# Shaping a helical minibinder to a phage tail protein

The surface covered by this 64-residue minibinder is a patch of strands and adjoining loops, where small and hydrophobic side chains mix with arginines. It belongs to a phage tail protein from Phycisphaerales, of which the sequence below may be one domain. Every structure and every verdict on binding here comes from computation rather than experiment.

Target sequence: MASSYKGLDLFGSGPHRFSQGLAGLAIEPRWRVTGNSTDTGTLPLGDLEPEVVVTGRLVASTEAALWTLRRAIADLAVLSAGAGVLVDHFGHSYADMWLIEYAEADRVDSGRVWSIGYTARFRDFETL

Starting design: QSSEEEFERELRENYFDDFLEFAKIVAEAEGKNSPEEFLEALQDEEWYDELWREFMEMWRELEQ

This is the structural model for those sequences.
Amino acid sequence: MASSYKGLDLFGSGPHRFSQGLAGLAIEPRWRVTGNSTDTGTLPLGDLEPEVVVTGRLVASTEAALWTLRRAIADLAVLSAGAGVLVDHFGHSYADMWLIEYAEADRVDSGRVWSIGYTARFRDFETL
Amino acid sequence: QSSEEEFERELRENYFDDFLEFAKIVAEAEGKNSPEEFLEALQDEEWYDELWREFMEMWRELEQ
């Protein structure tokens, strides 16, 4: 079954896997929160929002088509794009996910097809 | 059980549509842009098997 983000097939041109990213509690040393270097201990600040990581390779028949696929993802890694629904290959749905990081490999591969590796990180967080 | 056979089964059962998209992209790169040309290419056993092996290797490399 096809994956999607905001109903768009961003990753389906090539192999891609969903994995769990960081999870846990947001914590800080007490001194960092209070500003007093003699304060000891750790303050829990809240739960870290779930992180979902997509690792994959974009594939296209031409360099120009690959560039289009790359821009379609990269243009969503901005605050103004907003959150949306991420769906994996098995239909697992993650609401209110922001694309918080999109990183490409060093180089574009060219051969039978054009391709590039990437990592996309999504997180469910409140902006208010 | 053989991990290679299990990996191939996973790809065939869960990601076959992804393989067909990959094959379509390869066909387009070779100048085969019509549905008829694509279907003909899929019937070429050597071409198909080569693409299937490439597809599996690309997925395996994601394990890095």
């Amino acid at each position: 079954m096809a994956s999607s983000y905001k109903g768009l097939d961003l990753f389906g041109s090539g192999p891609h896997r969903f994995s769990q990213g960081l999870a846990g509690l947001a914590i800080e040393p007490r001194w960092r929160v209070t500003g007093n270097s003699t304060d000891t201990g750790t303050l829990p600040l809240g739960d870290l929002e779930p992180e979902v990581v997509v690792t994959g390779r974009l594939v296209a028949s031409t360099e120009a088509a690959l560039w289009t696929l790359r821009r379609a993802i990269a243009d969503l890694a901005v605050l103004s794009a907003g959150a949306g629904v991420l769906v994996d290959h098995f239909g697992h749905s993650y609401a209110d996910m922001w694309l918080i990081e999109y990183a490409e490999a060093d180089r574009v591969d060219s051969g039978r097809v054009w391709s590039i590796g990437y990592t996309a990180r999504f997180r469910d967080f409140e902006t208010l | 059980q053989s991990s290679e056979e299990e990996f191939e089964r996973e790809l065939r059962e869960n990601y076959f549509d992804d393989f067909l998209e990959f094959a379509k992209i390869v066909a387009e790169a070779e100048g085969k842009n019509s549905p008829e040309e694509f279907l003909e290419a899929l019937q070429d056993e050597e071409w198909y098997d080569e693409l299937w092996r490439e597809f599996m290797e690309m997925w395996r490399e994601l394990e890095q």

At the start, the binder's first helix crosses the target's Ser13, Val59, Ala60 and Ser61. Its third helix lies over target Pro15, His16 and Arg17, and both helices reach target Arg112.

## The Asp9 loop and the Val59 strand

In the first trial, E21R+L62I comes out ahead in the prediction. The binder's Glu21 only grazed target Gly12 and Ser13, whereas Arg21 forms a salt bridge with target Asp9 and a hydrogen bond to the Gly12 backbone. A positive charge plausibly suits this acidic neighbour better. Binder Ile62 keeps the leucine's contacts with target Pro15, His16 and Gly56 but leaves Thr55, while contacts with target His89 and Phe90 are lost elsewhere. Both mutations are carried forward, their separate effects unresolved.

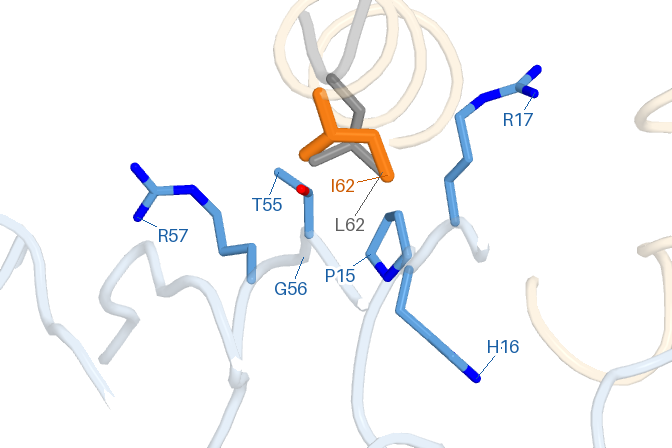
L62I is shown with the old side chain in gray, the new one in orange and target residues, including Pro15, His16 and Gly56, in blue. In every panel, a dashed line is a polar contact in that particular model; the text goes by what most predictions agree on, which may be fewer bonds.

I25F is predicted to impair binding severely. The binder's Ile25 rested against target Ser13, Val59, Ala60 and Ser61, and phenylalanine retains only Ser13 and Val59. The rigid ring probably fits this stretch poorly, and isoleucine stays.

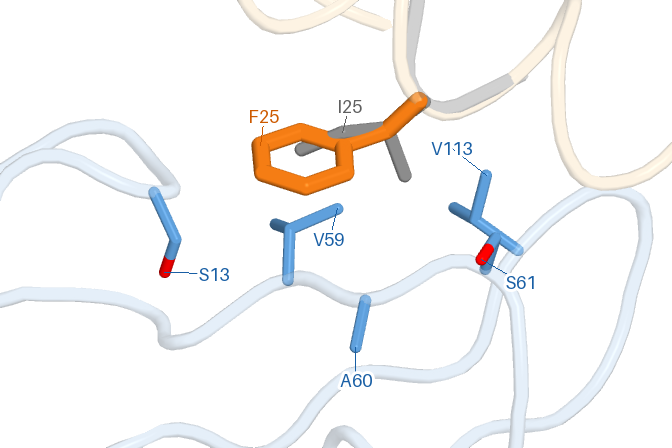
I25F is shown beside target Ser13, Val59, Ala60 and Ser61.

I25T+V26A+E63L ranks higher. Binder Thr25, branched like isoleucine but smaller, keeps target Val59, Ala60 and Ser61. Binder Ala26 still meets target Arg112 but leaves Val113, which binder Phe22 now reaches, and binder Met58 gains target Val59. Binder Leu63 touches target Arg17 without the former salt bridge. Smaller side chains may let the helices settle more snugly, although no single mutation can be credited. All three enter the best design so far.

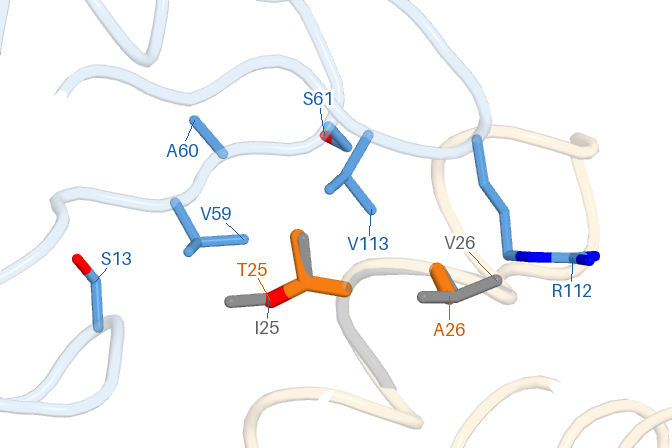
I25T+V26A is shown with target Val59, Ala60, Ser61, Arg112 and Val113.

## The Pro15 patch and Arg112

T25M+E50D+I62L falls far behind the best design so far in the prediction. Binder Met25 exchanges target Ser61 for Ser13, and the shorter Asp50 loses the salt bridge to target Arg112. Binder Leu62 gains target His16 but gives up Gly56 and a backbone hydrogen bond to Arg17. Any of these changes could contribute, and none is kept.

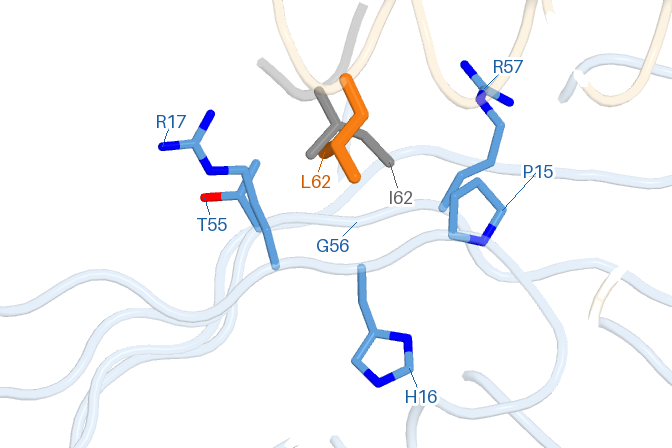
I62L is shown among target Pro15, His16, Arg17, Thr55 and Gly56.

E28Y+E50M+F55L is a poorer predicted binder. Binder Tyr28 makes fuller contact with target Ser61, and Leu55 touches target Pro15 as phenylalanine did. Binder Met50 lies against target Arg112 but cannot pair with its charge, and binder Leu51 loses that arginine too. A weaker hold on Arg112 is a plausible cause, and the set is dropped.

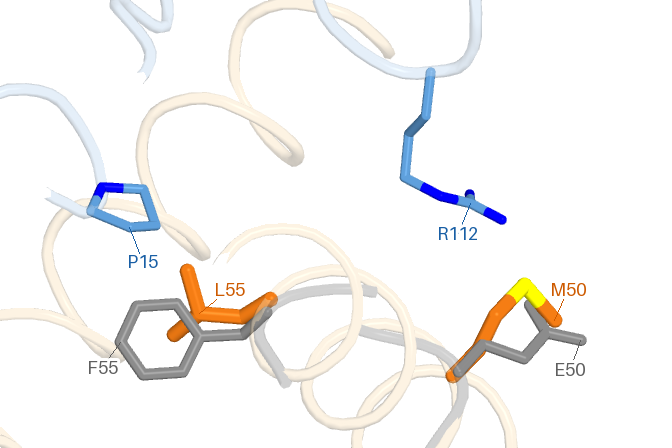
E50M+F55L is shown with target Pro15 and Arg112.

## Along the first helix and across to the third

R12L+R21Q ranks lower. Binder position 12 has no consistent target contact in either form. Binder Gln21 preserves the hydrogen bond to the backbone of target Gly12, but loses the Asp9 salt bridge and the packing against Gly12 and Ser13. This is the likelier source of the decline, and both arginines remain.

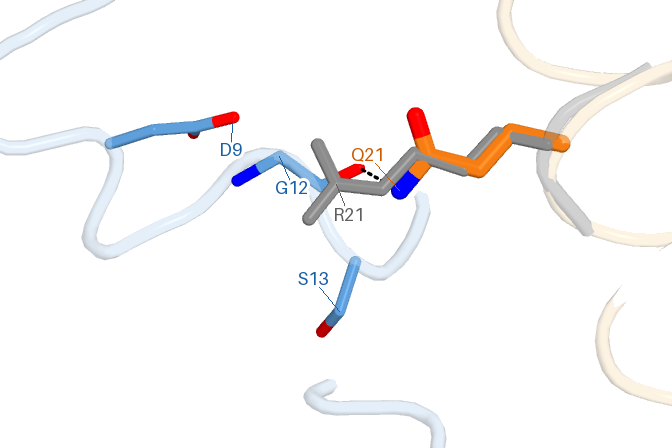
R21Q is shown next to target Asp9, Gly12 and Ser13.

With T25Q+E30Y+M58Y, the design comes out behind in the prediction. Binder Gln25 gains a hydrogen bond to the backbone of target Ser61 but leaves Val59. Binder Tyr30 forfeits the glutamate's salt bridge to target Arg112, and Tyr58 trades target Pro15 for Val113. The new contacts apparently fail to repay the losses, so the set is discarded.

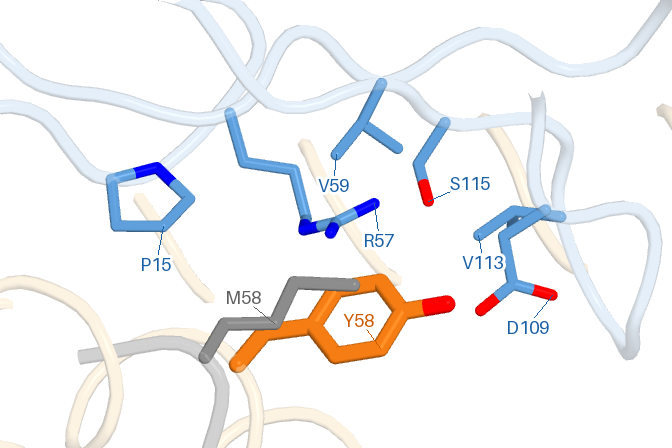
M58Y is shown with target Pro15, Arg57, Val59 and Val113.

F22I+A29L+I62H ranks far lower and is rejected. The complex cannot be modelled reliably, so the new contacts are unknown. Previously, binder Phe22 covered target Val59 and Val113, Ala29 sat against Ser61, and Ile62 lay on the Pro15 patch. Removing a ring, enlarging a close contact and adding polarity could each disturb the fit.

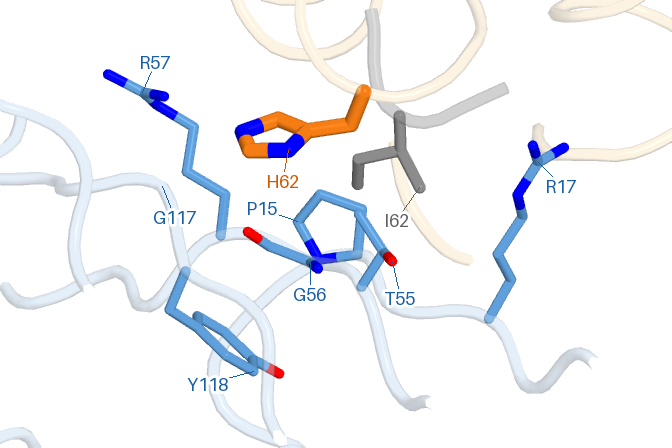
I62H is shown near target Pro15, Arg17, Thr55 and Gly56.

A29D+W59Y is a much poorer predicted binder, again with no dependable placement on the target. Aspartate puts a charge where binder Ala29 met target Ser61, and tyrosine offers less surface than binder Trp59 laid over target Pro15 and His16. Either might be responsible, and neither is adopted.

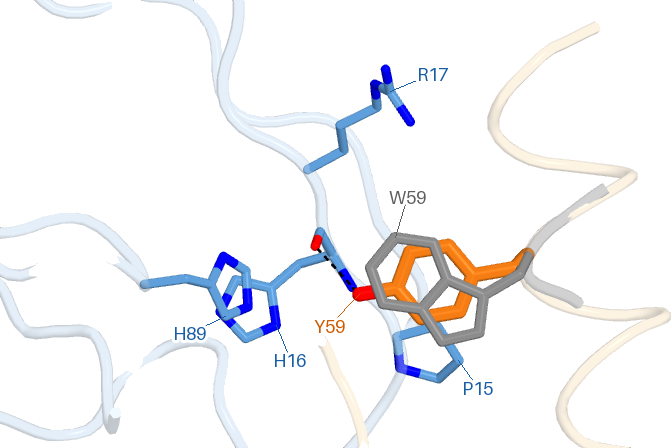
W59Y is shown with target Pro15, His16 and Arg17.

## Beside Ser61 and Arg112

E28L leaves the ranking essentially unchanged. Both side chains at binder position 28 merely brush target Ser61, which suggests a peripheral position with little to gain from hydrophobicity. Glutamate is retained.

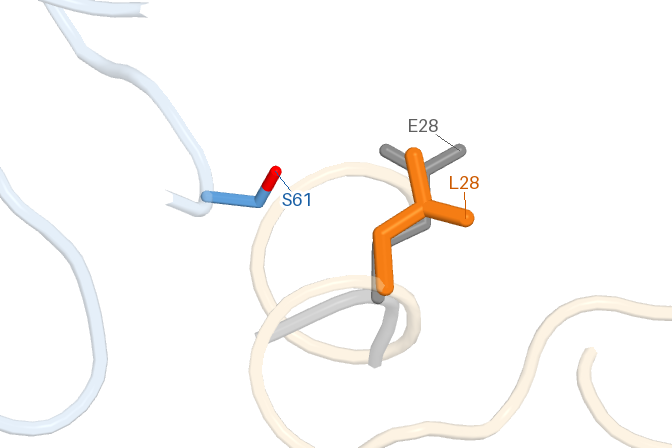
E28L is shown beside target Ser61.

L51V is predicted to improve binding. Binder Val51 rests against target Arg112, as leucine did, so the local contact does not explain the gain. Further along, binder Trp59 shifts from target His16 to Gly14, Ile62 gains His16 and Arg57 while losing its packing against Arg17, and Phe55 leaves Pro15. The smaller residue may allow the third helix to reseat. Valine joins the best design so far.

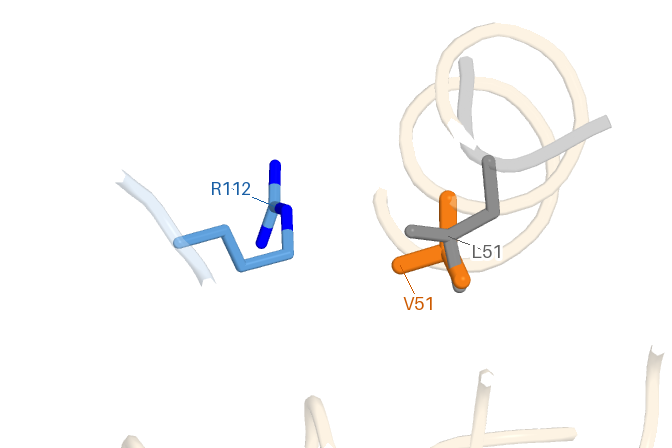
L51V is shown against target Arg112.

A29E+E50V+I62N comes out far behind in the prediction. Binder Glu29 reaches target Arg112 without forming a salt bridge, Val50 loses the existing bridge, and Val51 loses its contact there. Binder Asn62 keeps only target Pro15. Both ends of the interface appear weakened, and the set is abandoned.

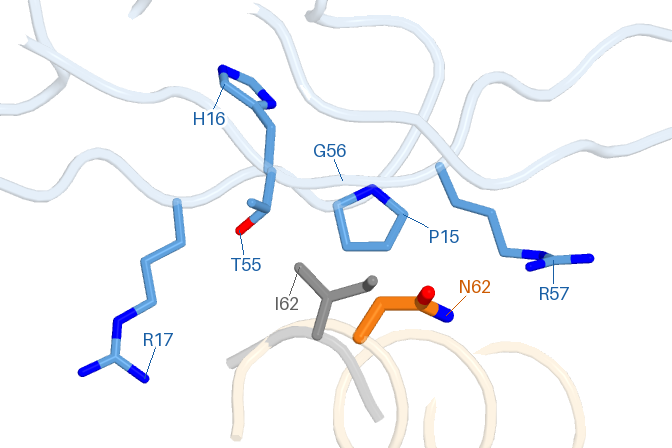
I62N is shown among target Pro15, His16, Arg17, Gly56 and Arg57.

## The loops flanking the interface

R21Y+I62Q ranks lower. Binder Tyr21 touches target Ser13 but loses the bonds to Asp9 and Gly12. Binder Gln62 keeps target Pro15, Gly56 and Arg57, while losing His16 and the backbone hydrogen bond to Arg17. The penalty cannot be divided between the two, and neither is kept.

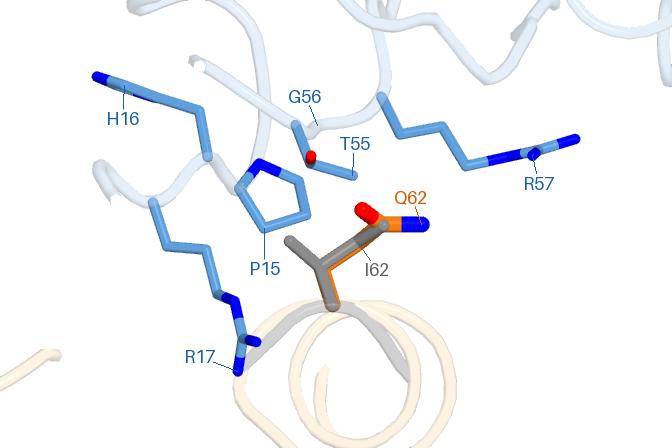
I62Q is shown with target Pro15, His16, Arg17, Gly56 and Arg57.

A29G+E50Q comes out about level in the prediction. Binder Gly29 hardly reaches target Ser61, and Gln50 replaces the salt bridge to target Arg112 with a hydrogen bond. A neutral polar partner of the same length may therefore suffice at position 50, unless the two mutations offset each other. The best design so far is unchanged.

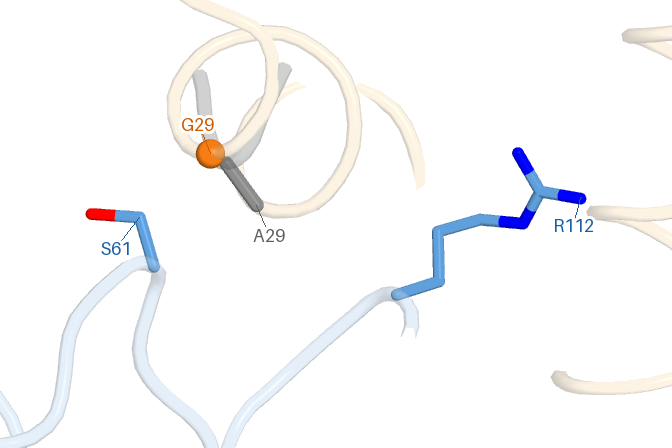
A29G is shown near target Ser61 and Arg112.

R21N is predicted to impair binding sharply. Binder Asn21 still donates a hydrogen bond to the backbone of target Gly12, but loses the Asp9 salt bridge and the packing against Gly12 and Ser13. Made alone, this mutation suggests that the hydrogen bond is insufficient without arginine's charge and reach. Arginine stays.

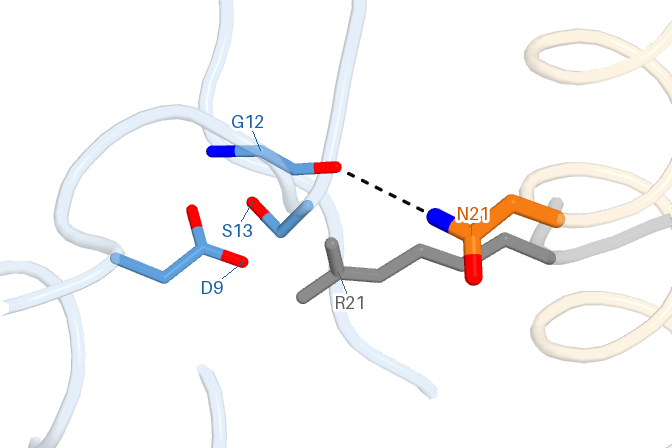
R21N is shown beside target Asp9, Gly12 and Ser13.

A29S is a poorer predicted binder. Binder Ser29 keeps target Ser61 and adds a hydrogen bond to the Arg112 backbone, while binder Glu61 gains a salt bridge to target Arg57. Contacts also shift around the Pro15 patch, but none of this clearly explains the decline. The hydroxyl may be costly to bury, and alanine is retained.

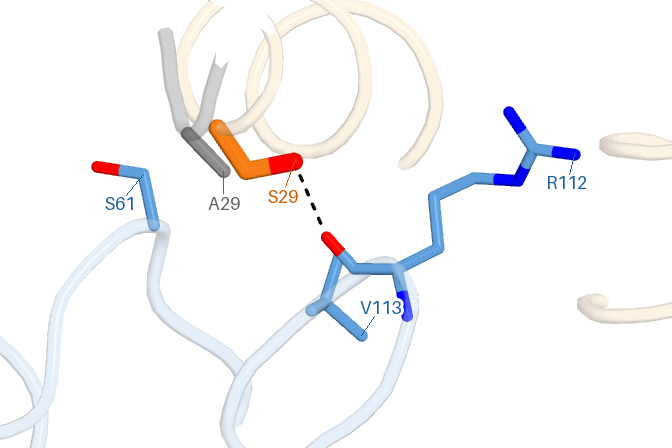
A29S is shown with target Ser61, Arg112 and Val113.

## What the target asks of a binder

The best design overall carries E21R+I25T+V26A+L51V+L62I+E63L. It ranks far above the starting design, and its interface is predicted with confidence.

Final design: QSSEEEFERELRENYFDDFLRFAKTAAEAEGKNSPEEFLEALQDEEWYDEVWREFMEMWREILQ

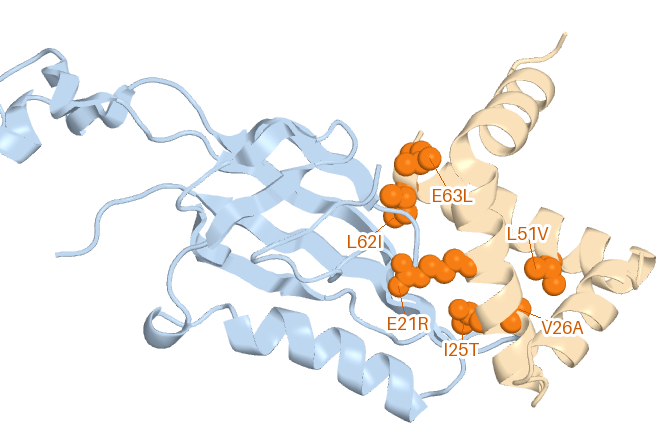
The final complex shows the target in pale blue and the binder in pale orange, with side chains that differ from the start as orange spheres.

On the binder's first helix, the predictions favor arginine at position 21, reaching target Asp9 and Gly12. They favor compact residues facing the target from Val59 to Ser61 and at Arg112: threonine at 25 and alanine at 26 and 29. Binder Phe22 covers target Val59 and Val113, while position 28 appears to matter little.

Around target Arg112, the preferred arrangement has binder glutamates at 30, 50 and 54, with valine at 51. Glutamine may serve at 50. Over the target's Pro15 patch, it has the hydrophobic binder residues Met58, Trp59 and Ile62, although these were only varied alongside other mutations.

The clearest changes to avoid, each tested alone, are phenylalanine at binder position 25, asparagine at 21 and serine at 29. Combined mutations also caution against larger or charged residues at 29, polar residues at 62, and removing polar partners from target Arg112. Across these predictions, an added hydrogen bond is no guarantee of a higher rank, and a smaller side chain can serve better than a larger one.